The target is a Myb/SANT-like domain-containing protein from the BOP clade of grasses.

Target sequence: MAVDGGHGGGNHPLRWTSPMSGFMLRRFVELIAGGVKTEKGFKEVHLNQVAKNCSEHFGLSIIGTQVYNHLRKWRARWVKISKLWDISGSLWDDNNYVISLEEENYLGHIKDHPKDVEYLNVPLENYVQMLAIFGSGIATEGMQ

Starting nanobody (VHH), numbered sequentially along the chain: EVQLVESGGGLVQAGGSLRLSCVASGINSRMFVIAWYRQPPGNERDWVATIILGLIYYADSVKGRFTVSRDNAKNTLYLQMNSLEPEDTATYYCWDHIKQIWGQGTLVTVSS

Folding the sequences together gives this model.
């Protein structure tokens, strides 16, 4: 949803810090763990609850649409990670959550895809949370 | 095809203990998000506990009495149930959230 600047809560895009993102994602993980069904995505009531949790914890005025938009950014990161698992020569380090490439393959990949530096040969931020929240979507798409 | 098979159910007196197992077959030990649910006679399935890799979550009604653990080498999830009460009587199911599949269930009966 675009913010048009006339909206009291939407005039300044919320800046999500790493602690804020982690906190938000953990609240969604708790919903998943408790059995919230997500076959059609999270409902507005879930987004508003997470927004309330974030607002109370950080002393901010965060609303459901801001949570929704930020969650979509993390979904996009998960999609990227899922694609990088399939590139030739990649290896998965299940202890440190690293998609690794040998130096020659890494440099070749980054030459063509410079934005992938944040996903390769580094620990993936919030991997467990993303797996819990988004992992079933990959399975339902017939990726196996 | 992934299949989940629960075992370890049975009859136990109140105050007793049981350990349930859920074994995944047909696929490797990547049970990333697995849960225990239970269905009391004549009721809907209730959430019991979930393990997400190394993170464990419990329903309030079982917190402190039930413990979830996992053996990745055996593709097995465990539910250790202590201080059992008659209200814990139910068919217990494991659920793989990623694969969206249920096990067949194992019956636990707690007598007073």
């Amino acid at each position: 949803m675009a913010v048009d600047g006339g909206h009291g809560g939407g005039n300044h895009p919320l800046r999500w810090t790493s602690p804020m993102s982690g906190f938000m994602l953990r609240r969604f993980v708790e919903l998943i763990a408790g059995g919230v069904k997500t076959e059609k995505g999270f409902k507005e009531v879930h987004l508003n609850q997470v927004a309330k949790n974030c607002s109370e914890h950080f002393g901010l005025s965060i609303i459901g649409t801001q949570v929704y938009n930020h969650l979509r950014k993390w979904r996009a990161r998960w999609v990227k990670i899922s694609k990088l698992w399939d590139i030739s020569g990649s290896l998965w380090d299940d202890n440190n959550y690293v998609i690794s490439l040998e130096e020659e393959n890494y440099l070749g990949h980054i030459k063509d895809h410079p934005k992938d530096v944040e996903y390769l040969n580094v620990p993936l931020e919030n991997y467990v949370q993303m797996l819990a929240i988004f992992g079933s979507g990959i399975a339902t798409e017939g990726m196996q | 095809e992934v299949q989940l098979v629960e075992s370890g159910g049975g009859l136990v007196q109140a105050g007793g203990s049981l350990r349930l197992s859920c074994v995944a077959s047909g696929i490797n030990s990547r049970m990333f998000v697995i849960a225990w649910y239970r269905q009391p006679p004549g009721n809907e399935r209730d959430w019991v506990a979930t393990i997400i890799l190394g993170l464990i979550y419990y329903a309030d009604s079982v917190k402190g009495r039930f413990t979830v653990s996992r053996d990745n080498a055996k593709n097995t999830l465990y539910l250790q149930m202590n201080s059992l009460e008659p209200e814990d009587t139910a068919t217990y199911y494991c659920w793989d959230h990623i694969k969206q599949i249920w096990g067949q269930g194992t019956l636990v009966t707690v007598s007073s």

All structures and outcomes here are computed, with each effect judged from a predicted interface and nothing measured in the lab.

## Round 1: binder positions 32 and 99

Carrying Phe32→Leu in CDR1 and Lys99→Arg in CDR3, the modelled complex appears more stable than that of the starting design. Leu32 rests against the target's Leu131 as the phenylalanine did, so this hydrophobic contact does not need an aromatic ring. Position 99 keeps its positive charge, and neither side chain there makes lasting contact with the target.

Elsewhere, the binder's Val33 moves from the target's Ala132 to Leu131, Leu53 picks up the target's Tyr127, and Gln100 reaches the target's Ser136. The binder's Tyr57 loses touch with the target's Glu30. The gain may come from this resettling and cannot be assigned to either swap. Both are carried forward.

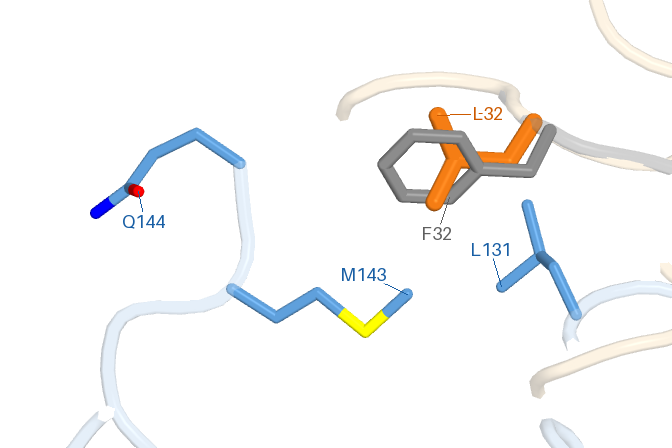
Phe32→Leu near the target's Leu131, Met143 and Gln144, with the old side chain in gray, the new one in orange and target residues in blue. Each close-up shows one of several predicted models, with close polar atoms joined by dashes; some don't hold up in repeat predictions, and the text doesn't count them.

## Round 2: binder position 54

If Gly54→Asn is made in CDR2, predicted binding is better than for the best design so far. The glycine has no regular contact with the target, while the asparagine just grazes the target's Tyr97. A small polar side chain may suit the edge of that ring, and asparagine tolerates many of the turn shapes that glycine adopts. So light a contact explains the gain only in part, but the swap is made alone and earns the credit. Asn54 is kept.

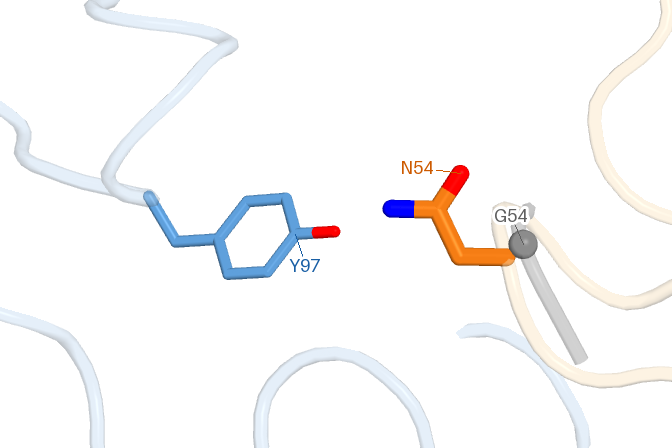
Gly54→Asn beside the target's Tyr97.

## Round 3: binder positions 52 and 55

With the CDR2 swaps Ile52→Leu and Leu55→Val, predicted binding is sharply diminished. In the best design so far, Ile52 sits against the target's Ala132 and Leu55 against its Val128. The variant cannot be placed reliably on the target, so its contacts are unknown.

Both swaps keep the side chain hydrophobic, but one moves a branch point and the other shortens the reach. Shape may therefore matter as much as hydrophobicity along this target helix, though either swap could be responsible. Neither is kept.

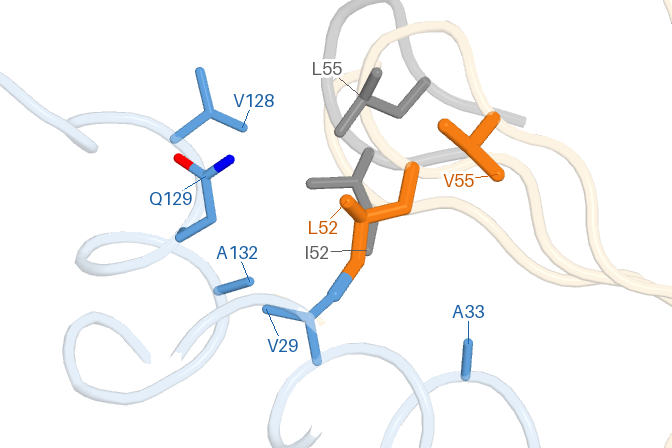
Ile52→Leu and Leu55→Val with the target's Val29, Ala33, Val128, Gln129 and Ala132.

## Round 4: binder positions 28 and 30

With Asn28→Pro and Arg30→Pro in CDR1, the binder likely ranks far below the best design so far. Asn28 only brushes the target's Gln144, but Arg30 forms a salt bridge with Asp94 in a target loop. Neither proline keeps a dependable contact. Losing the charge pair is a plausible cause, although prolines this close together could also bend CDR1 out of shape. Both swaps are dropped.

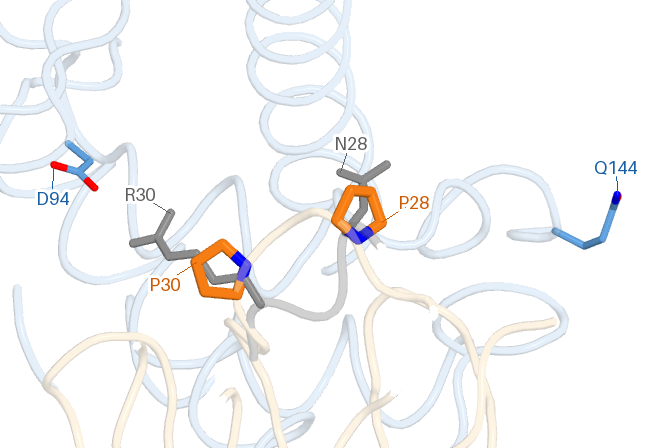
Asn28→Pro and Arg30→Pro with the target's Asp94 and Gln144.

## Round 5: binder position 28

If Asn28→Gly is introduced in CDR1, the predicted verdict for binding is essentially no change. The faint contact with the target's Gln144 disappears at no evident cost, so the asparagine side chain seems dispensable. This shifts suspicion for round 4 toward the loss of the binder's Arg30, without excluding a backbone effect from proline. The best design so far keeps Asn28.

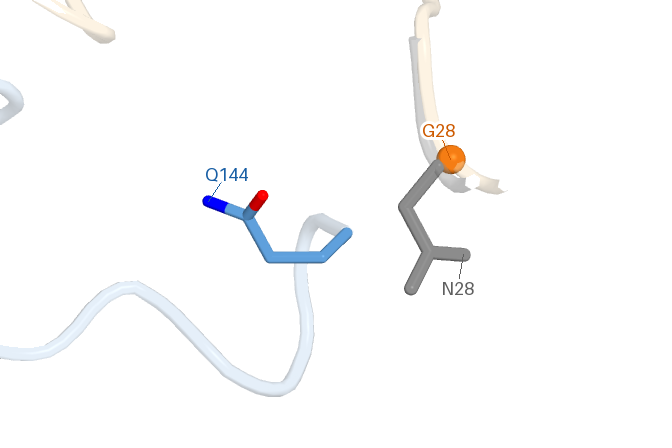
Asn28→Gly near the target's Gln144.

## Round 6: binder positions 30 and 97

The variant with Arg30→Leu in CDR1 and His97→Phe in CDR3 is predicted to underperform the best design so far by a wide margin. Before the swaps, Arg30 pairs with the target's Asp94, while His97 leans on the target's Ile32 and hydrogen bonds to the backbone of its Ala132. Afterward, no trustworthy binding arrangement emerges.

Leucine cannot form a salt bridge, and phenylalanine keeps a ring but lacks histidine's hydrogen-bonding nitrogens. Either loss could account for the result, and both swaps are discarded.

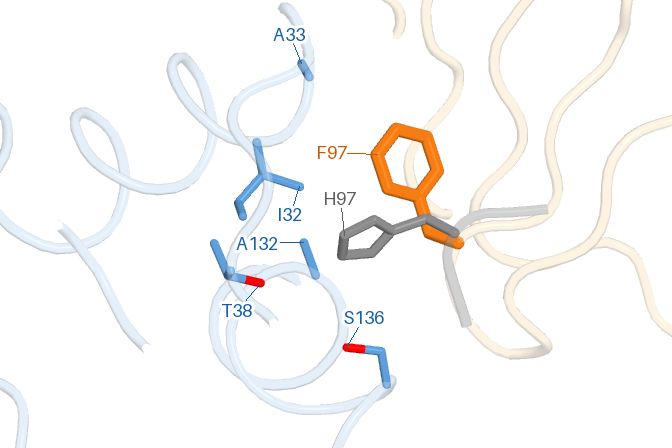
His97→Phe, with the variant laid onto the earlier design's pose, among the target's Ile32, Ala33, Thr38, Ala132 and Ser136.

## Round 7: binder positions 57 and 98

Carrying Tyr57→Asn in CDR2 and Ile98→Thr in CDR3, the modelled complex appears much less stable than that of the best design so far. Tyr57 lies across the target's Val29 and Ala33, and Ile98 covers the target's Gly135. The variant's position on the target is too uncertain to read.

Glycine and alanine leave shallow spots on a helix that a partner's larger side chains can fill. Both replacements are smaller and more polar, so they may leave those spots poorly covered. Their effects cannot be separated, and neither is retained.

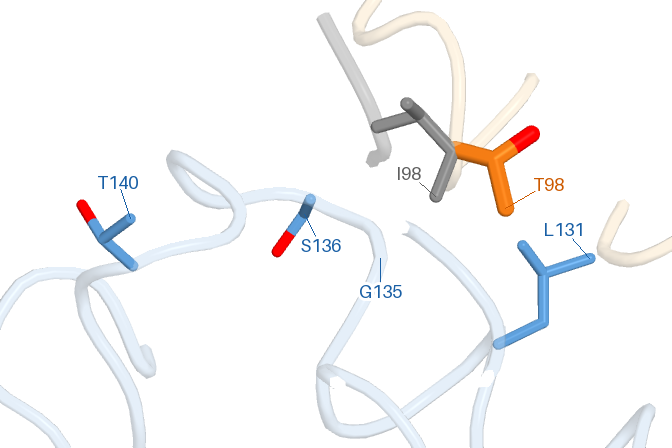
Ile98→Thr with the target's Leu131, Gly135, Ser136 and Thr140.

## Round 8: binder positions 32 and 56

If Leu32→Pro in CDR1 and Ile56→Leu in CDR2 are made, predicted binding is better than for the best design so far. Pro32 meets the target's Leu131, just as leucine and phenylalanine did. Position 56 has no persistent target contact with either side chain.

Proline offers a compact nonpolar surface and restricts the backbone, which might help hold CDR1 in a useful shape. The contacts themselves do not explain the gain, and Leu56 could contribute indirectly. Both swaps join the design.

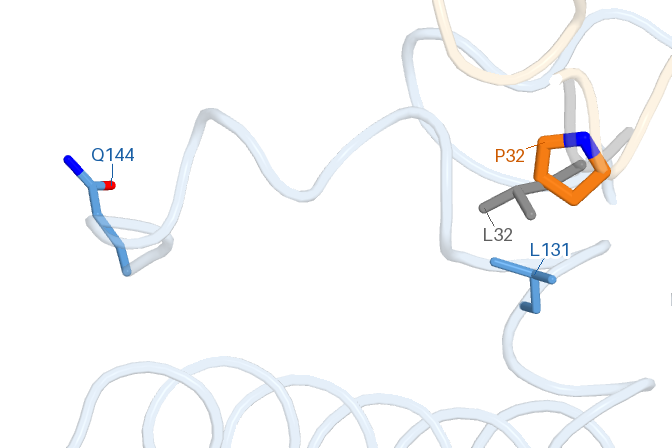
Leu32→Pro near the target's Leu131 and Gln144.

## Round 9: binder position 31

With Met31→Leu in CDR1, predicted binding is preserved at about the level of the best design so far. Neither residue engages the target in a sustained way. An exchange between similarly sized hydrophobic side chains away from the contact surface would be expected to matter little. Met31 stays.

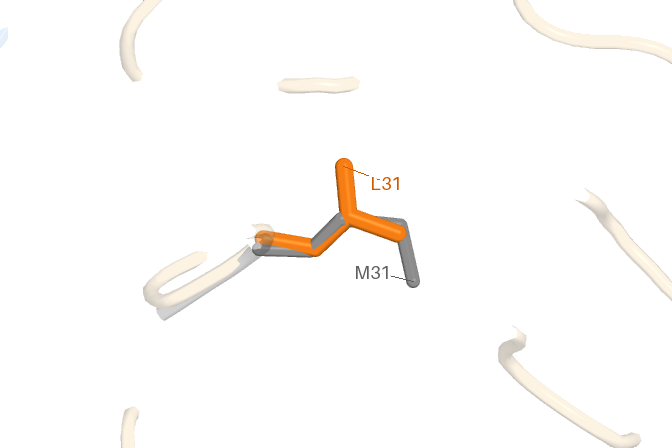
Met31→Leu, with no target residue close enough to be drawn.

## Round 10: binder position 52

With Ile52→Arg in CDR2, the binder likely ranks far below the best design so far. The isoleucine fits against the target's Ala132, whereas the arginine variant finds no convincing way to dock.

This swap is made alone, so it shows directly that position 52 is sensitive. A long, charged side chain is probably hard to accommodate against a small nonpolar residue. Together with round 3, it suggests a snug site suited to isoleucine, although the leucine there was not tested alone. Ile52 remains.

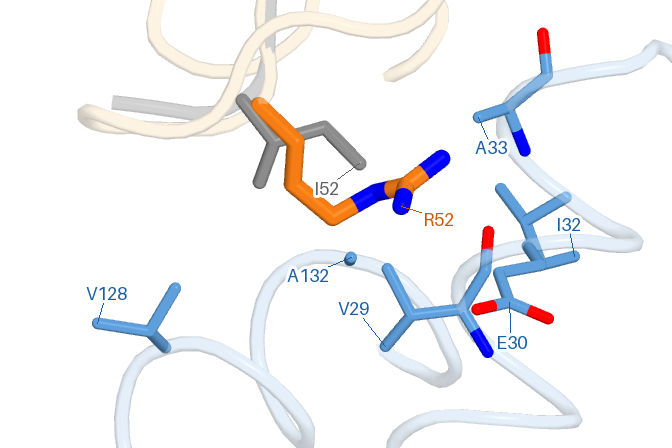
Ile52→Arg, with the variant laid onto the earlier design's pose, among the target's Val29, Glu30, Ile32, Ala33, Val128 and Ala132.

## Round 11: binder positions 50 and 98

If Thr50→Trp in CDR2 and Ile98→Leu in CDR3 are introduced, the predicted verdict for binding is severe impairment. Thr50 both touches the target's Ala33 and hydrogen bonds to its backbone, while Ile98 lies over the target's Gly135. The variant has no well-defined placement.

Tryptophan removes the threonine hydroxyl and adds much bulk where the chains come close. Leucine keeps the size of isoleucine but changes its branching. The tryptophan is the more drastic change, yet this pair cannot establish it as the cause. Neither swap goes forward.

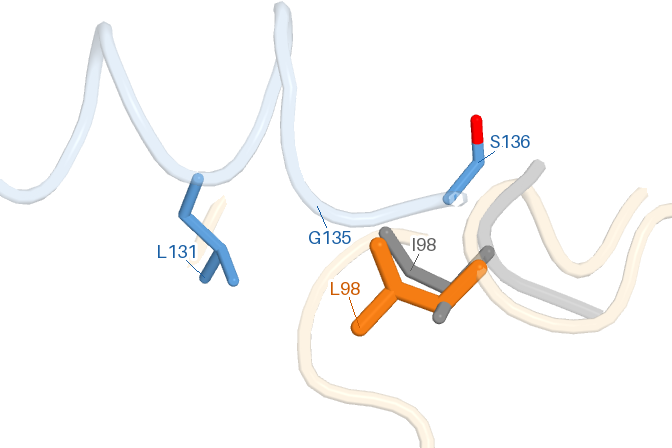
Ile98→Leu with the target's Leu131, Gly135 and Ser136.

## Round 12: binder positions 50 and 52

The variant with Thr50→His and Ile52→Gly, both in CDR2, is expected to fall far short of the best design so far in binding. The original residues hold the target's Ala33 and Ala132, respectively, and the model cannot settle the variant on the target.

Histidine can form hydrogen bonds, but its ring may not reach the backbone of the target's Ala33 with threonine's geometry. Glycine removes the side chain that covered the target's Ala132. Both readings fit the earlier rounds, though neither is isolated here. The swaps are set aside.

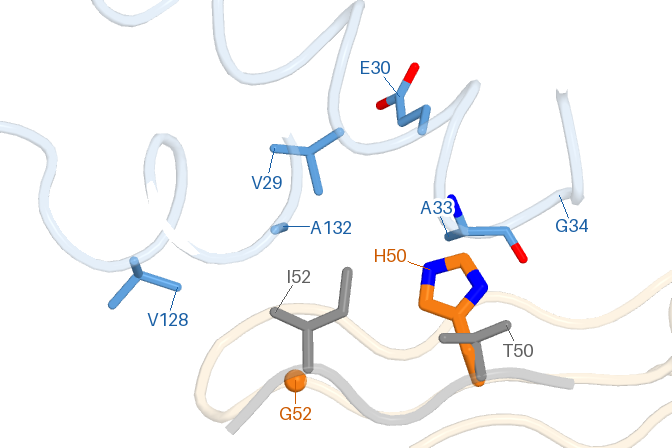
Thr50→His and Ile52→Gly, with the variant laid onto the earlier design's pose, near the target's Val29, Glu30, Ala33, Gly34, Val128 and Ala132.

## Round 13: binder positions 57 and 98

Carrying Tyr57→Arg in CDR2 and Ile98→Met in CDR3, the modelled complex appears far less stable than that of the best design so far. Tyr57 spans the target's Val29, Glu30 and Ala33, and Ile98 contacts the target's Gly135. The variant yields no credible bound structure.

Arginine might seem a good partner for the target's Glu30, but no benefit shows in this pairing. As with asparagine in round 7, the flat ring is lost. Methionine is hydrophobic but more flexible than isoleucine, and may also be at fault. Both original residues stay.

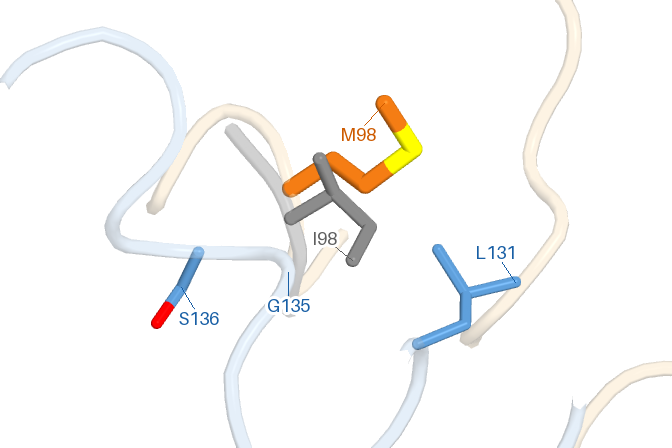
Ile98→Met, with the variant laid onto the earlier design's pose, near the target's Leu131, Gly135 and Ser136.

## Round 14: binder positions 55 and 98

If Leu55→Ala in CDR2 and Ile98→Tyr in CDR3 are made, binding is likely to be much poorer than for the best design so far. Leu55 now only skims the target's Val128, while Ile98 still sits over the target's Gly135. Where the variant would bind is unresolved.

Because the Leu55 contact is so light, the bulky tyrosine is the more natural suspect. Threonine, leucine, methionine and tyrosine at position 98 all accompany large predicted losses, which suggests a need for isoleucine's particular shape. Each comes with a second swap, however, and Leu55 might support its own loop. Neither swap is adopted.

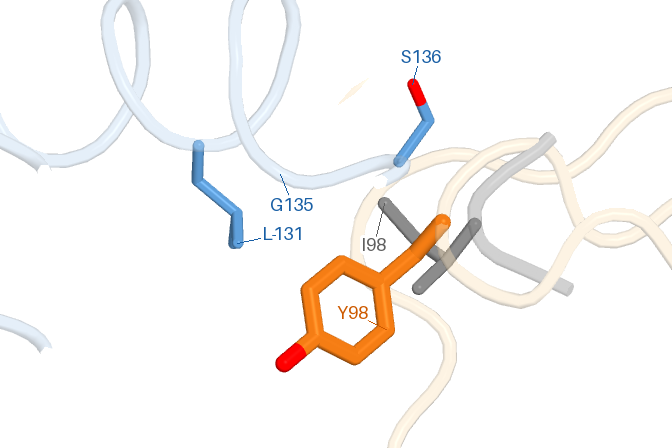
Ile98→Tyr with the target's Leu131, Gly135 and Ser136.

## Round 15: binder position 33

With Val33→Phe in CDR1, predicted binding is preserved, roughly matching the best design so far. The valine makes only glancing contact with the target's Leu131 and Ala132. The phenylalanine settles more firmly against the target's Ile32 and Ala132.

There is evidently room for a ring here, but the closer contact brings no clear gain, for reasons the contacts do not reveal. Val33 is retained.

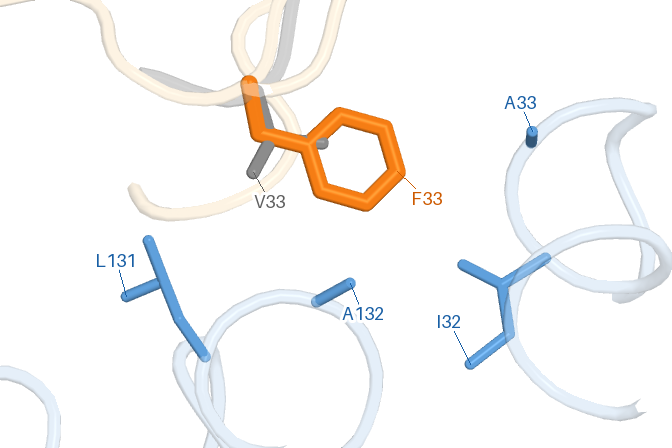
Val33→Phe among the target's Ile32, Ala33, Leu131 and Ala132.

## Round 16: binder positions 53 and 97

With Leu53→Phe in CDR2 and His97→Asp in CDR3, the binder likely ranks far below the best design so far. Phe53 keeps the leucine's contacts with the target's Val128 and Leu131 and adds the target's Tyr97. The binder's Asp97 only grazes the target's Ile32, Ala132 and Ser136, and histidine's hydrogen bond to the Ala132 backbone is gone. Elsewhere, the binder's Val33 and Ile98 gain contact with the target's Ala132 and Leu131, respectively.

The added contacts do not rescue the variant. Like phenylalanine in round 6, a charged aspartate cannot donate a hydrogen bond from its side chain, which makes position 97 the likelier cause. Phe53 is not tested alone, and both swaps are dropped.

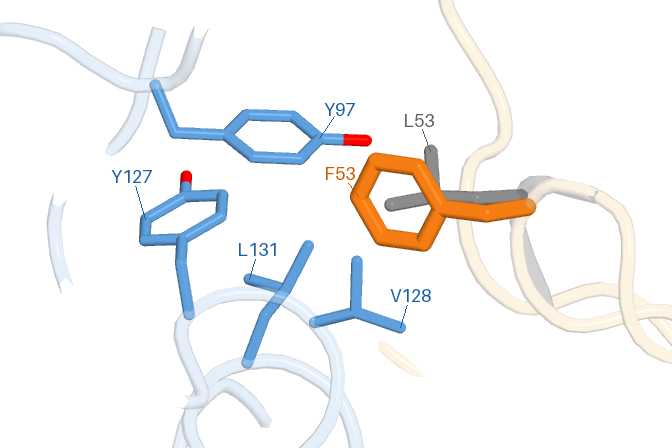
Leu53→Phe with the target's Tyr97, Tyr127, Val128 and Leu131.

## The resulting design

The best design overall comes from round 8 and differs from the start by Phe32→Pro, Gly54→Asn, Ile56→Leu and Lys99→Arg. It is predicted to bind far better than the starting nanobody, and its interface is modelled with confidence.

Final sequence: EVQLVESGGGLVQAGGSLRLSCVASGINSRMPVIAWYRQPPGNERDWVATIILNLLYYADSVKGRFTVSRDNAKNTLYLQMNSLEPEDTATYYCWDHIRQIWGQGTLVTVSS

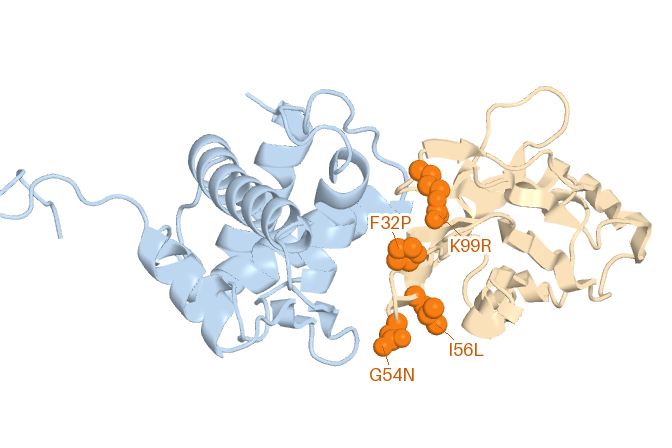
The whole final complex, with the target in pale blue, the binder in pale orange and the side chains that differ from the start as orange spheres.

## What this target wants from a binder

The predictions favor closely fitted nonpolar side chains over the target's helical surface, which spans Val29 to Gly34 and Val128 to Ser136. The binder's Ile52 covers the target's Ala132, Ile98 covers Gly135, and Leu53 meets Val128 and Leu131. The ring of the binder's Tyr57 lies across the target's Val29, Glu30 and Ala33. Position 52 has the most direct evidence, since the others are only changed in pairs.

They also favor keeping the polar anchors. The binder's Arg30 supplies a positive charge for the target's Asp94. Its small Thr50 and its framework Trp47, which is never varied, hydrogen bond to the backbone of the target's Ala33. The binder's His97 combines a ring against the target's Ile32 with a hydrogen bond to the Ala132 backbone, and Gln100 rests against the target's Ser136.

The predicted gains come from swaps around this core: asparagine at binder position 54 on its own, and a compact nonpolar residue at 32 alongside conservative changes at 56 and 99. Positions 28, 31 and 33 tolerate the swaps tried singly, without benefit. The predictions argue against charge at 52 and, less directly, against bulk at 50, a shorter side chain at 55, loss of the ring at 57, removal of Arg30 or His97, and even similar-looking replacements for either core isoleucine.